Q: The target is a fungal CMP/dCMP-type deaminase domain-containing protein, possibly just one domain of it: MFGDSTTHLHHLRRALDEARKSPPTATAFCVGAVIISPVGKIISTGYTGELPGNTHAEQCAFEKLAPELPPLGSILYTTMEPCSFRLSGNKPCVDRILDLGEGRIKTVVVGVKEPGDFVEENTGEGKLRKNGIEYVYVPGLEKDILEVAKSGHPKETGEKATV

The starting design is a 70-residue minibinder: NYSMAEKRRLYKELKAEFIEAIKGDLGDPDKAYKKLYRVAKKFSKRKGLSKKVSRMLLDRLLWMVWKYMN

A model of the two together, with the target as the first chain:
């Protein structure tokens, strides 16, 4: 059963390349996303801050595709887990995925999951699975993904963030 | 040294202080994010935390902010 993991890793590398386009900031993770059709074609891409308005990578991928929807059975690849709640009032990426309509995103593939040691309230994976969406974690790129994602964050307490 | 139970307790305290500090900023994520580093720095100084524990707690707070505030 190596074909699916190898294919997922390939598309996660594409999502990582998108993340590298995101300008580093102290206020965000540099995340990349790619939407792949059931036949393996790139439907859309996105990276943190690509569009105005504090946009997440997944949001950018959907908004750039709009008003078109992903083909039924599409797969969303994202370097980091999509958010399930936003205190700002902006629609979380989990809800954006669900609002596309049943069957549009069949599978969400993530390269990095939130560390579990303090997480007691993560509902995003559960919400997707409850709505019939496969949630797949593919290991192997975590170091590279996290290095890119945190590139604008301070390295130690007291260091200034890079711009 | 801190046990995992103590680190979880410290994280819960830090998270609560951050949420309290930003409750007036909930429509403005840029203002909320600017408070994140100040709150974490003050918390670590007040608790006398090592750099390693301080970095861990800050990292987990950044994950929470990323997933729930952007």
């Amino acid at each position: 059963m190596f074909g699916d993991s190898t294919t997922h890793l390939h598309h996660l590398r594409r999502a990582l390349d998108e993340a590298r386009k995101s300008p580093p900031t102290a206020t965000a993770f540099c995340v990349g996303a790619v939407i792949i059709s059931p036949v393996g074609k790139i439907i859309s891409t996105g990276y943190t801050g690509e569009l105005p308005g504090n946009t997440h990578a997944e949001q950018c991928a959907f908004e750039k595709l709009a008003p078109e929807l992903p083909p039924l059975g599409s797969i969303l690849y994202t370097t980091m887990e999509p958010c399930s709640f936003r205190l700002s009032g902006n629609k979380p990426c989990v809800d954006r995925i669900l609002d596309l309509g049943e069957g549009r995103i069949k599978t969400v593939v993530v390269g990095v999951k939130e560390p579990g040691d303090f997480v007691e309230e993560n509902t995003g994976e559960g919400k997707l699975r409850k709505n019939g969406i496969e949630y797949v974690y593919v290991p192997g790129l975590e170091k590279d993904i996290l290095e890119v994602a945190k590139s604008g964050h301070p390295k130690e307490t007291g260091e200034k963030a890079t711009v | 040294n801190y046990s995992m139970a103590e680190k979880r307790r410290l994280y819960k305290e830090l998270k609560a202080e951050f949420i309290e500090a930003i409750k007036g900023d909930l429509g403005d994520p840029d203002k909320a994010y600017k408070k994140l580093y100040r709150v974490a720095k003050k918390f670590s100084k007040r608790k006398g935390l090592s750099k390693k524990v301080s970095r861990m707690l800050l990292d987990r707070l950044l994950w929470m902010v990323w997933k729930y505030m952007n």

Where do they meet?

A: Every structure and outcome here is an in silico prediction, based on a modelled interface rather than on measurement. The site is mostly loops. The binder's first and third helices gather around target F118, and the third also runs past target F29, M80 and E114. The second helix touches target A26 and T27, while the tail reaches target H56, R86 and L87. The starting design is our baseline until a mutant outranks it.

Q: What does Y68Q do?

A: Binder Y68, at the end of helix 3, rests against target F85 and shares a backbone hydrogen bond with L87. The mutant ranks about the same, so the baseline stays. Glutamine keeps both contacts and also leans on target L87, suggesting that the aromatic ring is dispensable here.

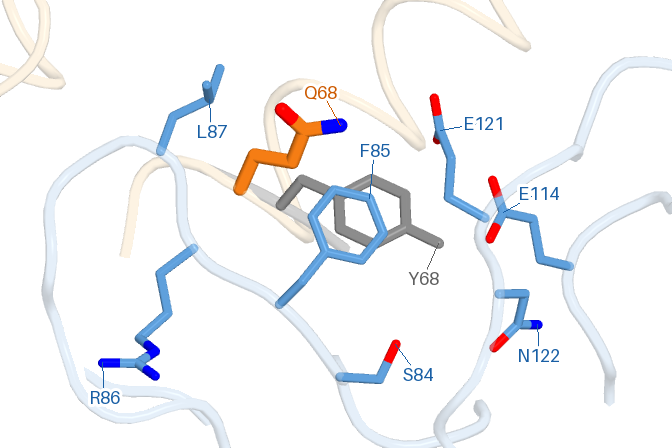
Y68Q is shown with the old side chain in gray, the new one in orange and target residues, including F85 and L87, in blue. Dashes in these pictures mark polar contacts in a single prediction; only those that persist from model to model count as bonds in the text.

Q: How about K12Q with Y33S?

A: K12 in helix 1 forms a salt bridge with target E120, and Y33 in helix 2 lies against target T27. The pair is predicted to be harmless but no better, and is not kept. Q12 only grazes target F118, as S33 does T27, so neither original contact appears essential.

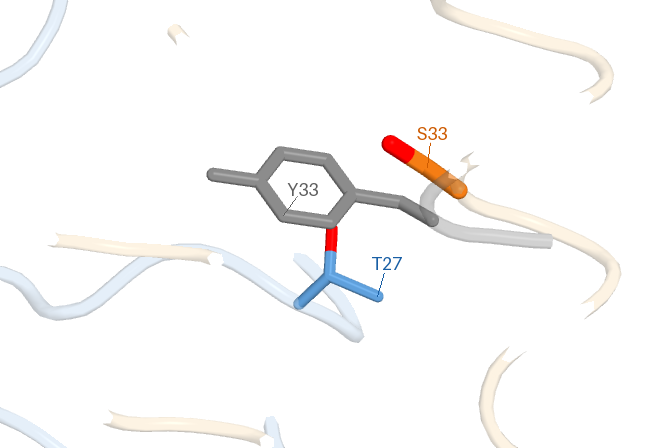
Y33S is shown with target T27.

Q: And L58K?

A: L58, in helix 3, has no consistent contact with the target. This mutant outperforms the baseline in silico and replaces it. Lysine finds no lasting partner either, but the pose shifts: binder Y11 hydrogen-bonds to target E121, binder I19 meets target L87, and binder N70 bonds to the target's T27 backbone. The benefit may come indirectly, from how the binder sits.

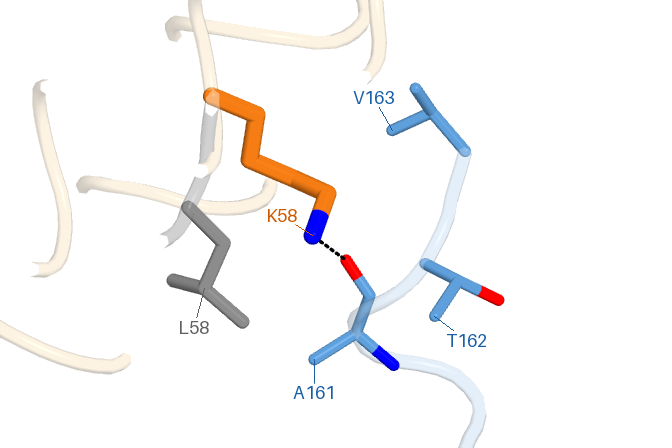
L58K is shown with target A161, T162 and V163.

Q: What happens with R55M?

A: R55 is another helix 3 residue without a regular target partner. The ranking hardly moves, and arginine stays. Methionine does not engage the target either. Binder Y11 and K15 lose their polar links to target E121, apparently at little cost.

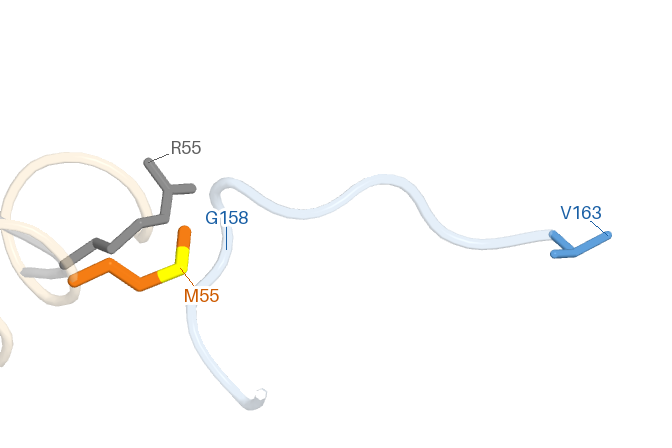
R55M appears with target G158 and V163.

Q: What about S54R, next door?

A: Binder S54 also lacks a stable target contact. The edit is predicted to be neutral and is dropped. R54 itself stays unengaged, while binder R55 gains a salt bridge to target E159 and binder Y11 loses its bond to E121, changes that may offset each other.

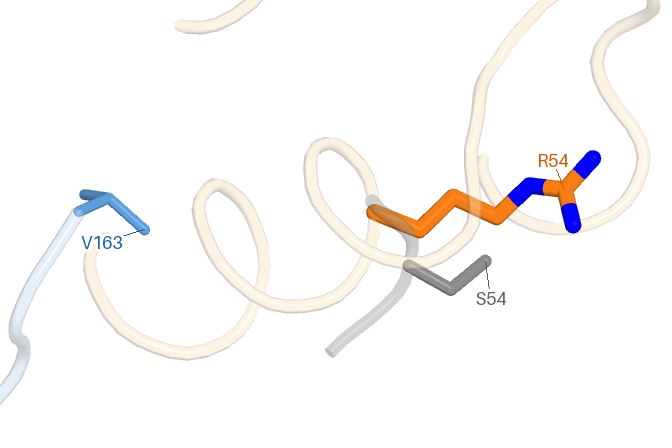
S54R is drawn with target V163.

Q: How does W66S fare?

A: W66, in helix 3, lies against target T27, F29 and H153 and hydrogen-bonds to the backbones of A26 and F29. The mutant ranks level with the baseline, which keeps tryptophan. Serine touches target A28 and F29 and bonds to H153, while binder R55, L62 and M69 pick up contacts. These may make up for the missing ring.

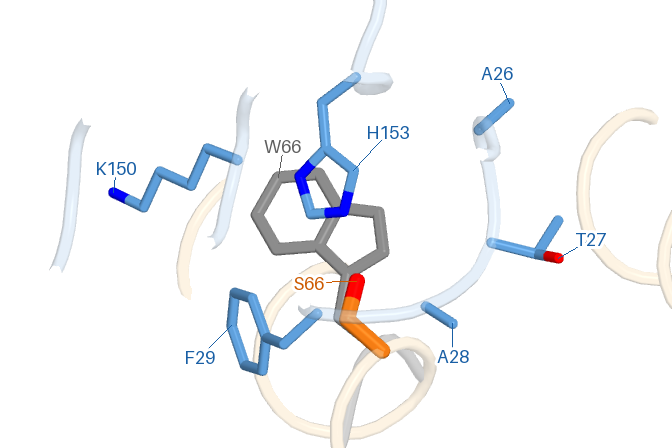
W66S is shown among target A26, T27, A28, F29 and H153.

Q: What does Y68D change?

A: In this baseline, Y68 contacts target C83, F85 and E114, with hydrogen bonds to E114 and the L87 backbone. There is no appreciable change in rank, so tyrosine remains. Like glutamine, aspartate preserves the contact with target F85 and the L87 backbone bond, which may be all this position needs.

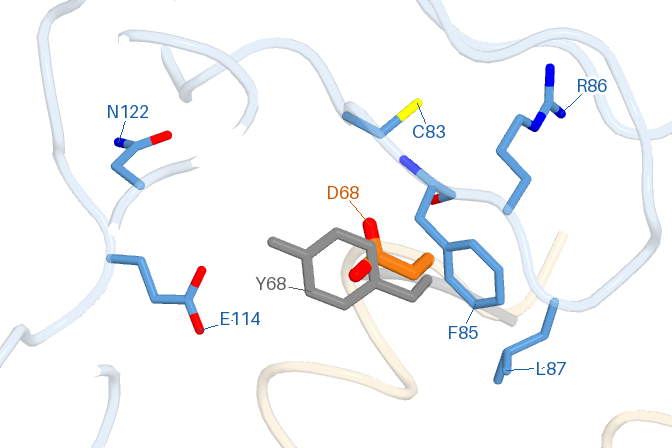
Y68D appears with target C83, F85, L87 and E114.

Q: And M56K together with K58L?

A: M56 in helix 3 sits against target F118, while K58 has no regular partner. The mutant ranks lower and is discarded. Its pose is too uncertain for contacts to be read. It reverses an earlier helpful edit and puts a charge where a nonpolar side chain met an aromatic ring, so either edit could be responsible.

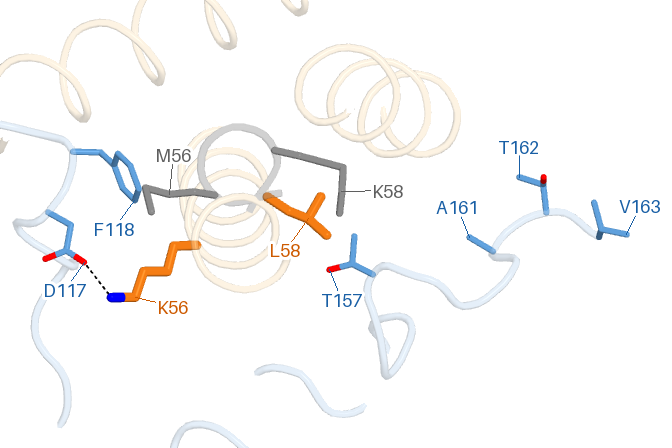
M56K and K58L are shown with target D117, F118 and V163.

Q: What about N70R, at the tip of the tail?

A: N70 hydrogen-bonds to the target's T27 backbone and, through its own backbone, to target H56 and R86. The edit is predicted to be helpful and joins the baseline. Arginine lies along target A28 and N54, and its backbone bonds to R86 and S88. The longer side chain may seat the tail better between these loops.

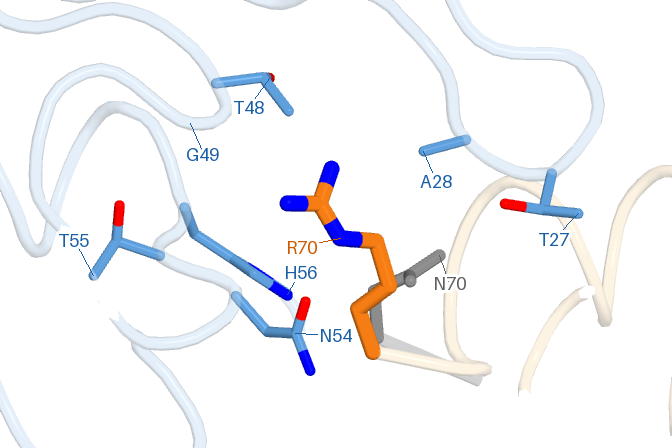
N70R is drawn with target T27, A28, N54 and H56.

Q: What does V65F do?

A: V65, in helix 3, only brushes target T27. The mutant ranks higher and becomes the baseline. Phenylalanine makes fuller contact with T27, plausibly filling space that valine cannot reach. Binder W63 also gains contact with target V112, and binder M69 a backbone bond with target S88.

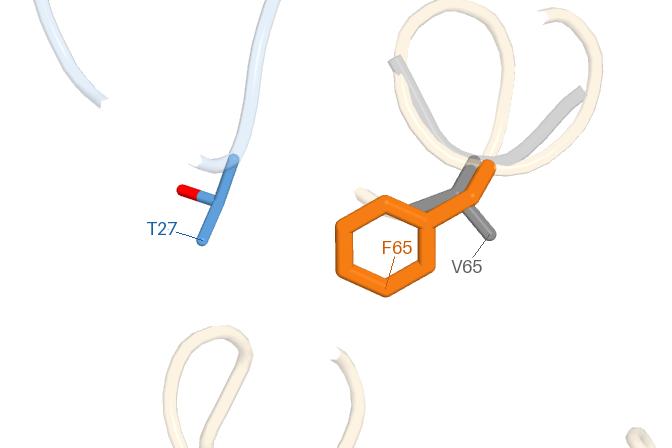
V65F is shown with target T27.

Q: How about W66R with R70Q?

A: W66 covers target T27, A28, F29 and H153 and bonds to the A26 backbone. R70 touches target A28 and N54, with backbone bonds to R86, S88 and N90. The pair outperforms the baseline in silico, and both edits carry forward. R66 keeps all of tryptophan's partners. Q70 gives up target A28 but adds hydrogen bonds to the side chain and backbone of T27. Those bonds may help, though neither edit can be credited alone.

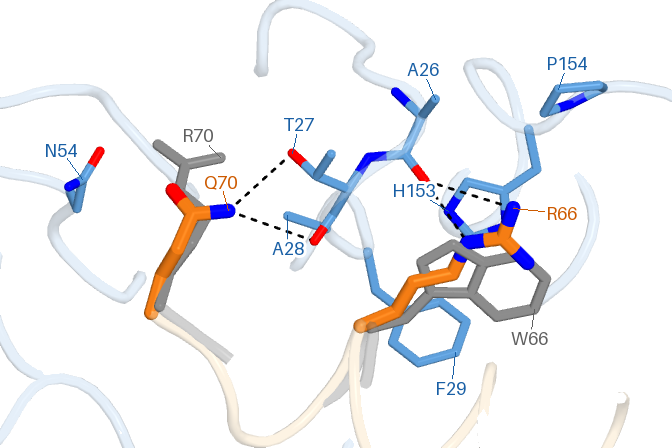
W66R and R70Q appear with target A26, T27, F29, N54 and H153.

Q: And Y68K?

A: Y68 now rests on target C83, F85 and E121 and bonds to E114 and the L87 backbone. Lysine is predicted to be harmful and is rejected. Only the backbone bond survives. Glutamine and aspartate both keep contact with target F85 on earlier baselines, so losing it, or bringing a positive charge here, may explain the difference.

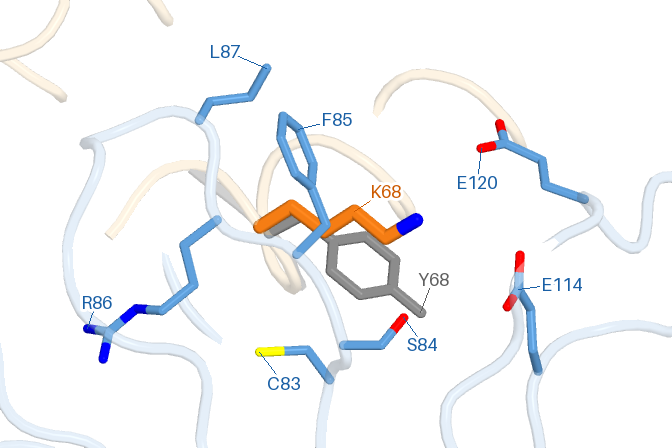
Y68K is shown with target C83, F85, L87 and E114.

Q: What comes of R55Y with R66E?

A: R55 just skims target E156, while R66 bonds to the target's A26 backbone and lies across T27, A28, F29 and H153. The mutant ranks far lower, and neither edit is kept. Y55 remains peripheral. E66 trades the A26 bond for bonds to target A28, F29 and H153, and binder Y11 and K15 lose their hold on target E121. The charge reversal is a plausible cause, but it is not separated from R55Y.

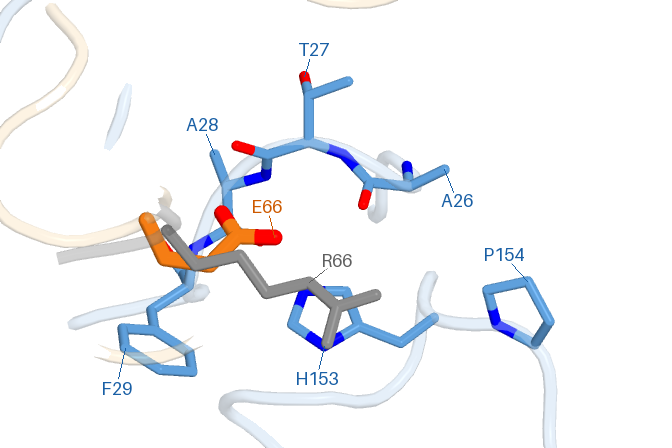
R66E is drawn among target A26, A28, F29 and H153.

Q: What about Q70L?

A: Q70 bonds to target T27, touches N54 and makes backbone bonds to R86, S88 and N90. The mutant underperforms in silico, so glutamine stays. Leucine retains only target N54 and R86. Its side chain cannot form hydrogen bonds, which probably suits these polar surroundings poorly.

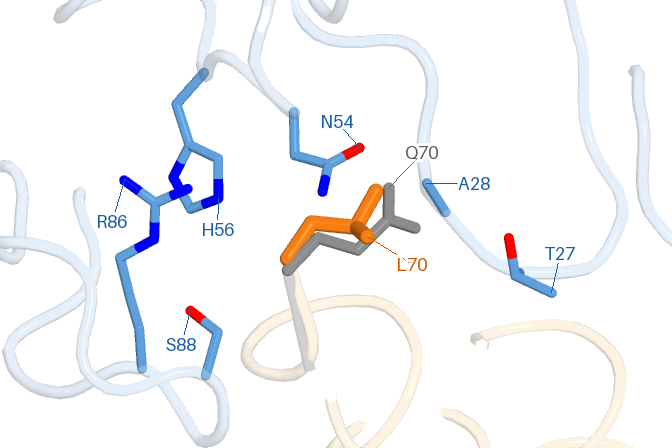
Q70L appears with target T27, N54, R86 and S88.

Q: How do M64F and R66Y fare together?

A: M64 in helix 3 touches target E121, and R66 has its bond to target A26 and its contacts from T27 to F29 and with H153. The pair ranks lower and is set aside. F64 turns to target F85 and L87, while Y66 keeps the packing but loses the A26 bond. Binder R8 and Y11 also lose hydrogen bonds. This mutant alone cannot tell us which edit is responsible.

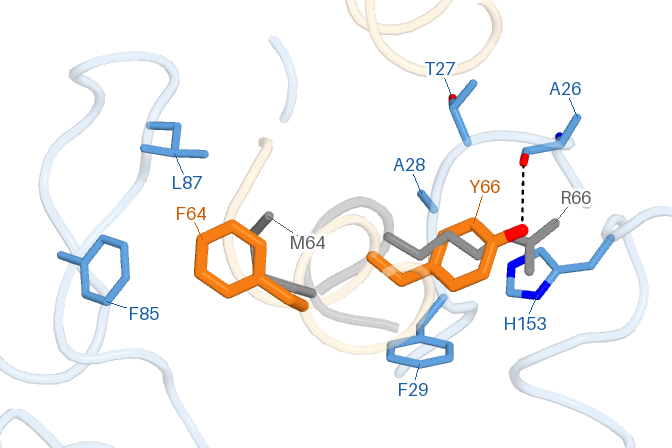
M64F and R66Y are shown with target A26, F29, F85 and L87.

Q: What happens with W63K?

A: W63, in helix 3, nestles among target F29, M80, E114, P115 and L146. The edit is predicted to be very harmful, and tryptophan stays. Lysine makes only a salt bridge to target E114. A slender, charged side chain seems unable to replace a broad ring in this largely nonpolar pocket.

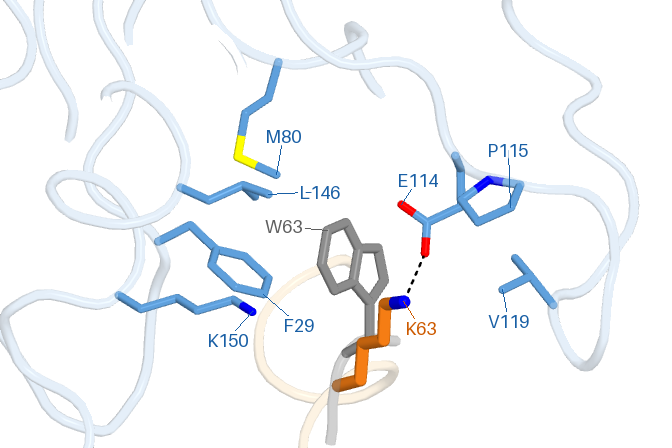
W63K is drawn among target F29, M80, E114, P115 and L146.

Q: And D30E?

A: D30, in helix 2, makes glancing contact with target T27. The mutant ranks about even and is not adopted. Glutamate touches T27 just as lightly, consistent with a conservative change at the rim of the interface.

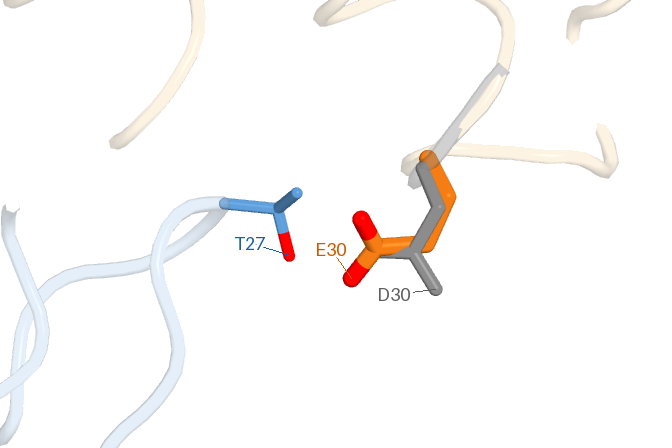
D30E appears with target T27.

Q: What does R66Y do by itself?

A: R66 still bonds to the target's A26 backbone and contacts T27, A28, F29 and H153. The mutant underperforms in silico, leaving the baseline unchanged, so this edit could account for the drop seen with M64F. Tyrosine again keeps the packing without the A26 bond, and binder R8 and R60 lose bonds to the backbones of target F118 and V119. Serine loses the A26 bond harmlessly on an earlier baseline, so the wider disturbance may matter more than that one bond.

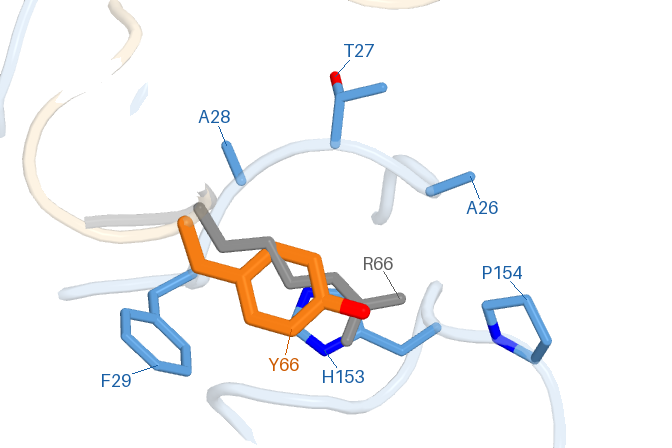
R66Y is shown with target A26, T27, F29 and H153.

Q: Which design ranks highest overall?

A: The one carrying L58K, V65F, W66R and N70Q, which ranks far above the start and has a confidently predicted interface: NYSMAEKRRLYKELKAEFIEAIKGDLGDPDKAYKKLYRVAKKFSKRKGLSKKVSRMLKDRLLWMFRKYMQ

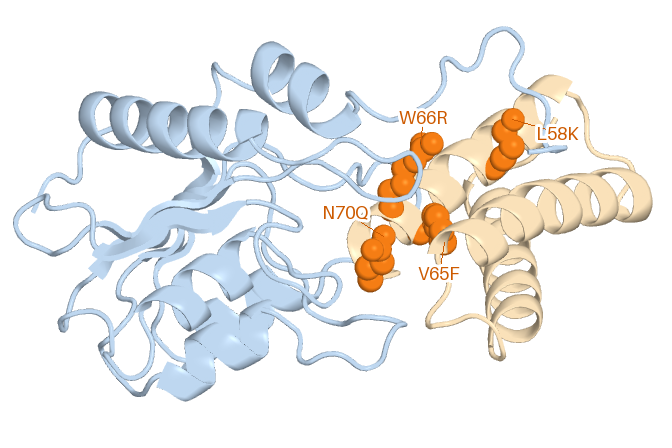
The final complex shows the target in pale blue and the binder in pale orange, with side chains that differ from the start as orange spheres.

Q: What does this target want from a binder?

A: The predictions favor a broad aromatic side chain at binder position 63, with tryptophan filling the pocket beside target F29, M80 and P115. They also place binder M4, Y11, M56 and L57 around target F118, with R8 and R60 bonding to the nearby target backbone, although none of these is edited alone.

Along the target's A26 to F29 loop, they favor phenylalanine at binder position 65, and arginine at 66 paired with glutamine at 70. The binder's last residues supply backbone hydrogen bonds to target R86, L87, S88 and N90, and binder position 68 accepts varied side chains that keep contact with target F85. Lysine is preferred to leucine at 58, apparently through the pose, while the edits at 12, 30, 33 and 54, and methionine at 55, make little difference.

The predictions argue against lysine at binder position 63 or 68, tyrosine at 66 and leucine at 70. Glutamate at 66 and lysine at 56 are suspect too, though each appears only alongside another edit.